User: What is the starting design, and how does it sit on its target?
The target, L-rhamnose-binding lectin ELEL-1 from Acroporidae, possibly a single domain of it: MRVELYGCCDFLSIIVCEGQTKEIRCESASKIRVLWANYGRLHRKTCPHSSIKTIDCRASTSLNNVRNICQDKTACTLRSNSGSFGGDPCGGTYKYLLVGYKCEN
The binder, an antibody Fv: VH: QVQLVQSGAEVKKPGASVKVSCETSGYTFTDDLISWVRQAPGHGLEWMGWIDPEDGDTNYAQKLQGRVTMTTDTSTSTAYMELRSLRSDDTAVYYCARGEFIFYILDYWGQGTLVTVSS VL: DIQMTQSPSSVSASVGDRVTITCRASQGIIFLLAWFQHKPGKAPKLLIYAAENLKSGVPSRFSGSGSGTDFTLTISSLQPEDFATYYCQQEHRGTVTFGQGTRLEIK

Advisor: All structures and outcomes here are computed, and none is confirmed by experiment. Numbering runs sequentially along each chain, and binder residues carry VH or VL.

In CDR-H2, VH D52 and E54 form salt bridges with target R2, while VH D52, D55 and D57 pair with target K45. CDR-H3 supplies hydrophobic contact: VH I102 rests against target I15, H43 and L98, and VH F103 against target F11, S13, W36 and L98. At the edges, VL K55 pairs with target D10 and VL R93 with target D56.

User: Could VL S56R give the binder a tighter hold?

Advisor: No, the predicted hold stays similar. This CDR-L2 serine makes a backbone hydrogen bond with target D10. Arginine instead forms a salt bridge with D10 and a backbone bond with target C8. Elsewhere, the links from VH D31 to target R2 and VL E52 to target R67 disappear, perhaps offsetting the gain.

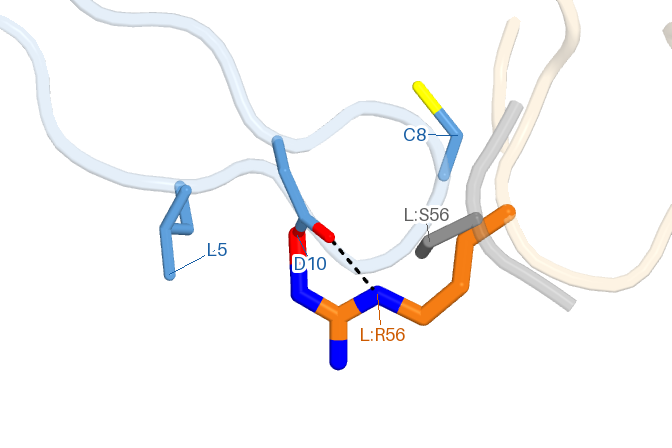
VL S56R beside target L5, C8 and D10, with the old side chain gray, the new one orange and target residues blue. Only one of the repeated predictions is pictured each time, with dashes for its possible hydrogen bonds; only those that persist from model to model count as bonds in the text.

User: What's the verdict on VH Y104H?

Advisor: Neutral, with predicted binding unchanged. Histidine keeps the CDR-H3 tyrosine's contact with target H43 and adds a hydrogen bond to it. Either ring appears to serve.

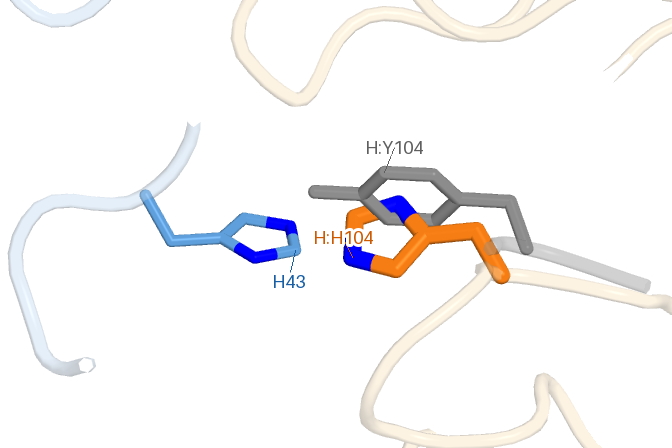
VH Y104H next to target H43.

User: Does the VH D107K variant bind less or more avidly than the current lead?

Advisor: About equally avidly, by prediction. The CDR-H3 aspartate only grazes target C8, while lysine settles against target C9. Neither forms a salt bridge with the target, which may be why reversing the charge matters so little.

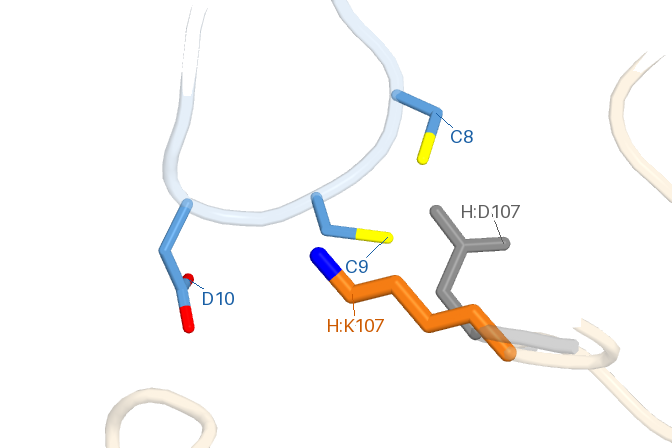
VH D107K near target C8, C9 and D10.

User: Would ordering VL F31Y give me a better binder?

Advisor: No, expect an equivalent one. In CDR-L1, tyrosine turns a glancing contact with target W36 into a fuller one, but its hydroxyl makes no hydrogen bond to the target.

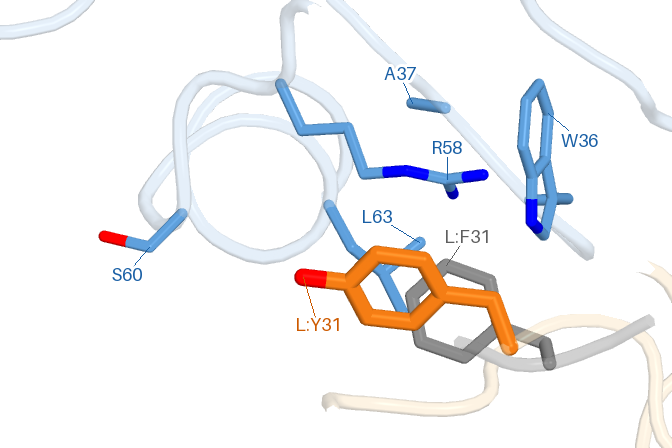
VL F31Y with target W36, A37, R58, S60 and L63.

User: Does VL L54V weaken or strengthen the grip?

Advisor: Neither, the modelled grip is essentially unchanged. The CDR-L2 leucine brushes target K102, and valine brushes target D10 and K102. The position seems too peripheral for this trimming to matter.

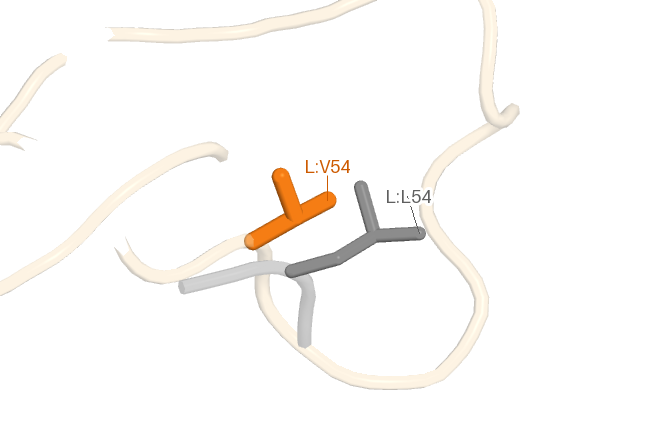
VL L54V, with no target residue near enough to be drawn.

User: What's VH I102V likely to do to binding?

Advisor: Likely nothing. Valine keeps the backbone hydrogen bond to target H43 and the contact with target L98, but no longer nestles against target I15 or H43. VH F103 also loses some packing, while VL R93 gains target I55. The retained backbone bond may help this loop tolerate a shorter side chain.

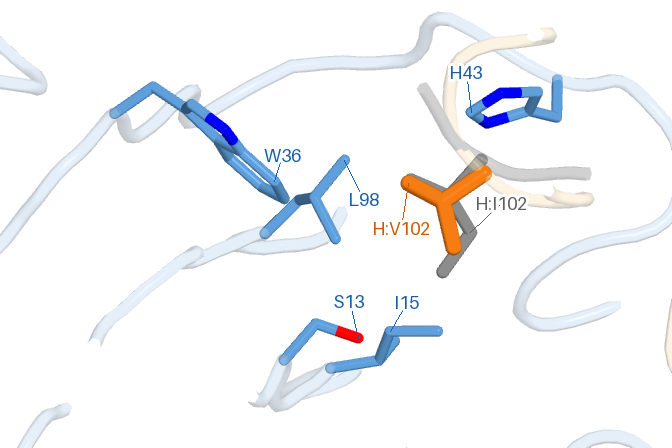
VH I102V among target S13, I15, W36, H43 and L98.

User: Could VH F101Y tighten the hold?

Advisor: No, the computed hold is much the same. Both rings lie against target R2 from CDR-H3, and the added hydroxyl brings no new interaction.

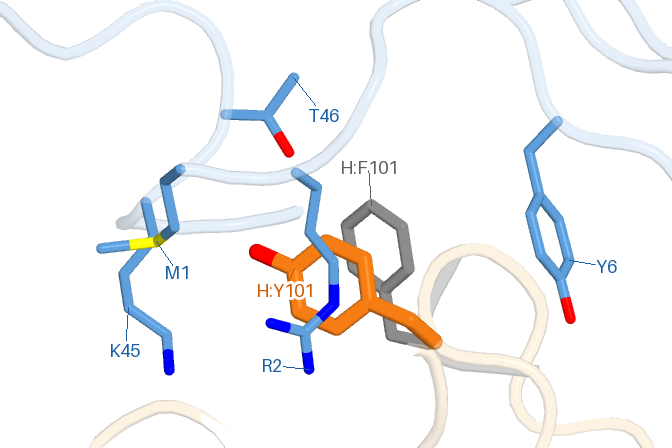
VH F101Y with target M1, R2, Y6, K45 and T46.

User: What's the verdict on VH D32G?

Advisor: Neutral, with no shift in expected binding. The CDR-H1 aspartate just skims target Y6, and glycine just skims target R2. Neighbouring VH D31 loses its backbone bond to R2, apparently at little cost.

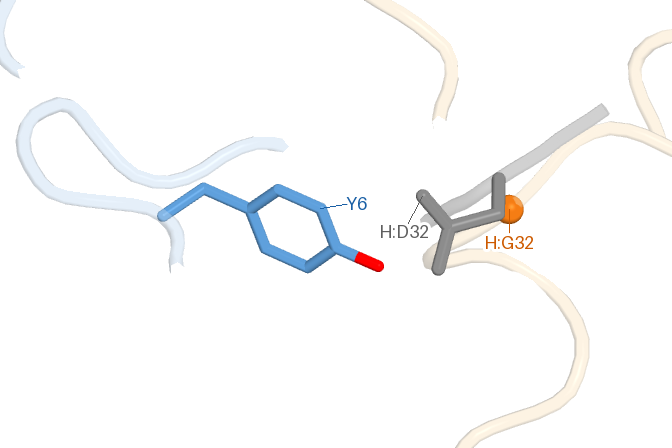
VH D32G near target Y6.

User: Does the VL G94E variant bind less or more avidly than the current lead?

Advisor: More avidly, by prediction, so it becomes the current lead. The CDR-L3 glycine has no lasting contact with the target. Glutamate reaches target H43 and I55, hydrogen bonds to the backbone of target R44 and forms a salt bridge with its side chain. Placing an acid beside this basic loop plausibly outweighs the contact lost between VL N53 and target L35.

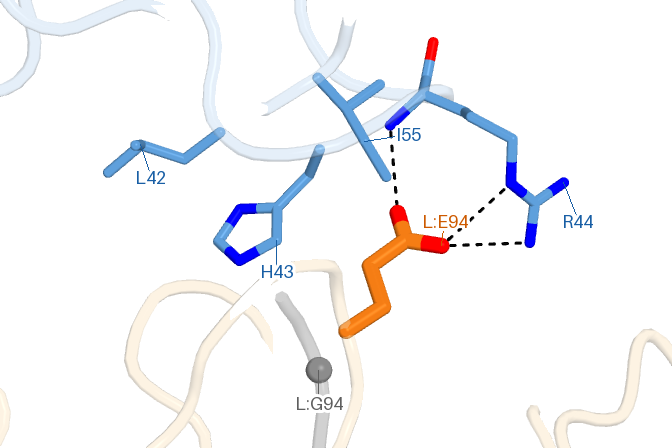
VL G94E beside target L42, H43, R44 and I55.

User: Would ordering VH D31N give me a better binder than I have now?

Advisor: No, the prediction is an equivalent binder. In the current lead, this CDR-H1 aspartate touches target M1 and hydrogen bonds to its backbone. Asparagine gives that up but keeps the backbone bond to target R2, and VL N53 regains target L35. The M1 contact looks dispensable.

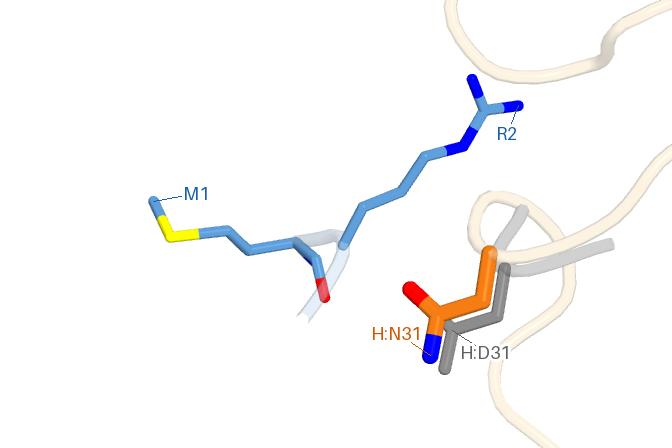
VH D31N next to target M1 and R2.

User: Does VH F103M weaken or strengthen the grip?

Advisor: It strengthens the predicted grip, and joins VL G94E in the current lead. Of the phenylalanine's partners, target F11, S13, W36 and L98, methionine keeps only W36. Elsewhere, VL G28 gains a backbone bond with target R58, VL I30 meets target N38, and VH D57 closes against target K45, though VL R93 loses its salt bridge to target D56. A flexible side chain may let the whole Fv seat better than the rigid ring allows.

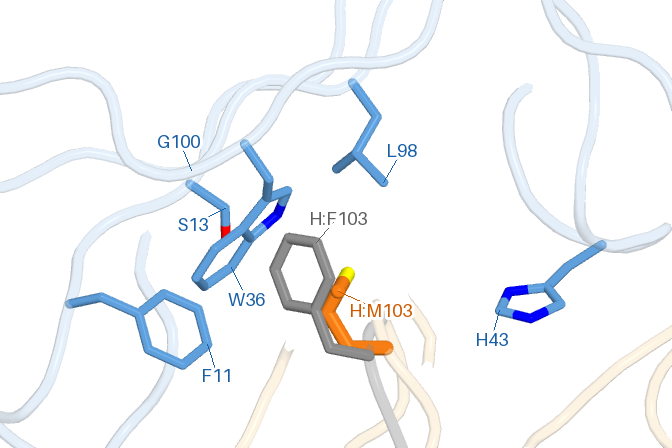
VH F103M among target F11, S13, W36, H43, L98 and G100.

User: What's VH E54D likely to do to binding?

Advisor: Likely nothing. The shorter CDR-H2 acid still lies against target R2 and keeps the salt bridge, so either length seems adequate. VH D31 lets go of target M1.

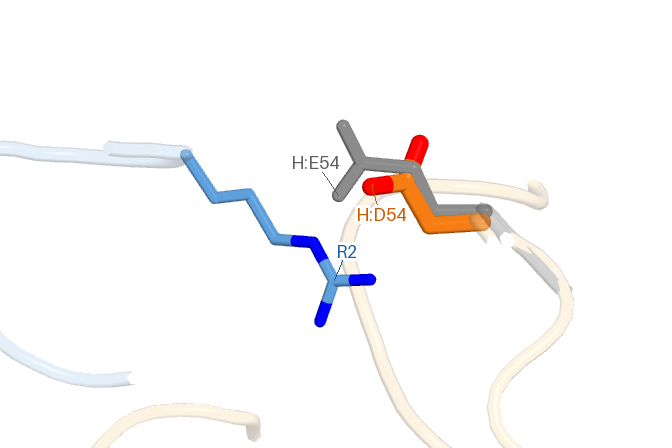
VH E54D beside target R2.

User: Could VH D31Y give a tighter hold?

Advisor: No, a similar hold is predicted. Tyrosine reproduces the aspartate's interactions with target M1 and R2, and added contacts at target C8 and C9 bring no evident benefit. Aspartate, asparagine and tyrosine all fare alike, suggesting that this side chain matters little.

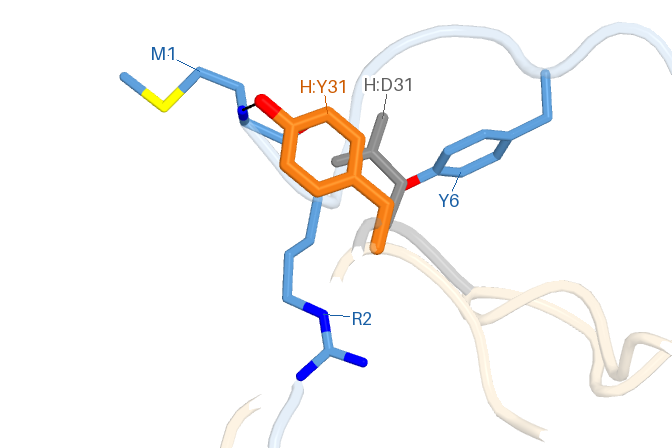
VH D31Y with target M1, R2 and Y6.

User: What's the verdict on VL V96F?

Advisor: Favourable: predicted binding improves, and the change is carried into the current lead. Neither valine nor phenylalanine makes a persistent target contact from this CDR-L3 position. VH D52 gains packing against target K45, and VH I102 loses target L98. These contacts don't explain the result, though a larger residue might brace the loops near where VH and VL meet.

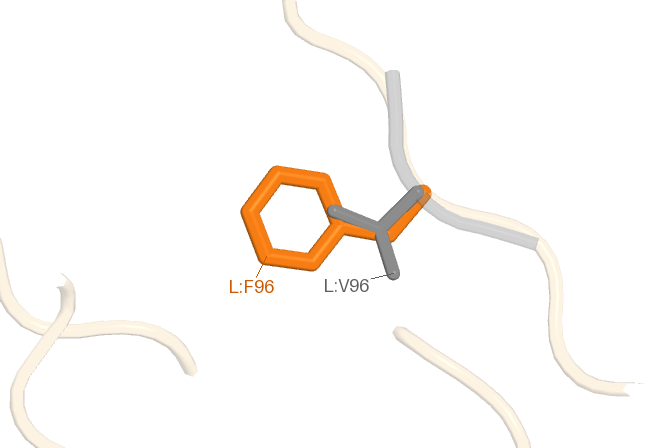
VL V96F, with no target residue close enough to appear.

User: Does the VH F101G variant bind less or more avidly than the current lead?

Advisor: Equally avidly, as modelled. The ring lies against target R2 and K45, whereas glycine only grazes target E4 and Y6. VH D52 also loses its salt bridge to R2. In exchange, VH E100 and I102 make hydrogen bonds with target G7 and Y6 respectively, and VH I102 regains target L98. The loop may rearrange enough to compensate for the missing ring.

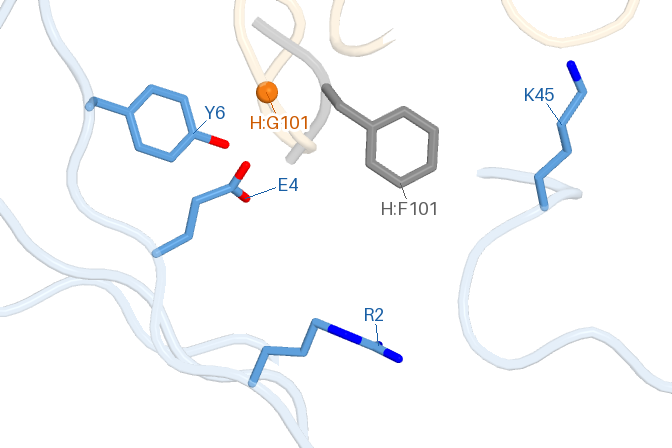
VH F101G near target R2, E4, Y6 and K45.

User: Which design is best overall?

Advisor: The one combining VL G94E, VH F103M and VL V96F. Its predicted binding is far better than the starting design's, and the interface is modelled with confidence.
Its sequence: VH: QVQLVQSGAEVKKPGASVKVSCETSGYTFTDDLISWVRQAPGHGLEWMGWIDPEDGDTNYAQKLQGRVTMTTDTSTSTAYMELRSLRSDDTAVYYCARGEFIMYILDYWGQGTLVTVSS VL: DIQMTQSPSSVSASVGDRVTITCRASQGIIFLLAWFQHKPGKAPKLLIYAAENLKSGVPSRFSGSGSGTDFTLTISSLQPEDFATYYCQQEHRETFTFGQGTRLEIK

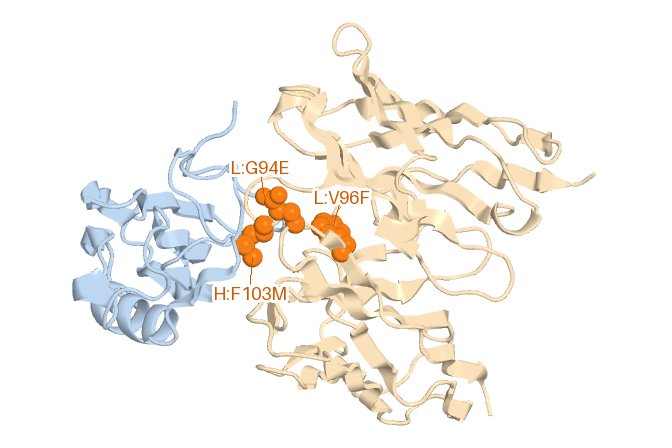
The final complex, with the target pale blue, the binder pale orange and side chains that differ from the start as orange spheres.

User: So what does this target want from a binder?

Advisor: The predictions favour acids facing its basic residues. VH D52, D55 and D57 surround target K45, and VH D52 also pairs with target R2, although no variant tests their removal. Glutamate at VL 94 adds contact with target H43 and I55 and a bond to the R44 backbone. Its salt bridge is absent from the final model, so reach and hydrogen bonding may matter as much as charge.

In the centre, they favour aliphatic side chains at VH 102 and 105, against target I15 and F11 respectively, and a ring at VH 104 against target H43. Flexible methionine at VH 103 suits target W36, which VL F31 and Y49 also flank. Behind the interface, phenylalanine is preferred to valine at VL 96.

No change tried is predicted to be clearly harmful, so the main things to avoid are the weaker starting choices: glycine at VL 94, phenylalanine at VH 103 and valine at VL 96. Changes at VH 31, 32 and 107 or VL 54 and 56 bring no predicted gain, and an extra contact there is no assurance of a better binder.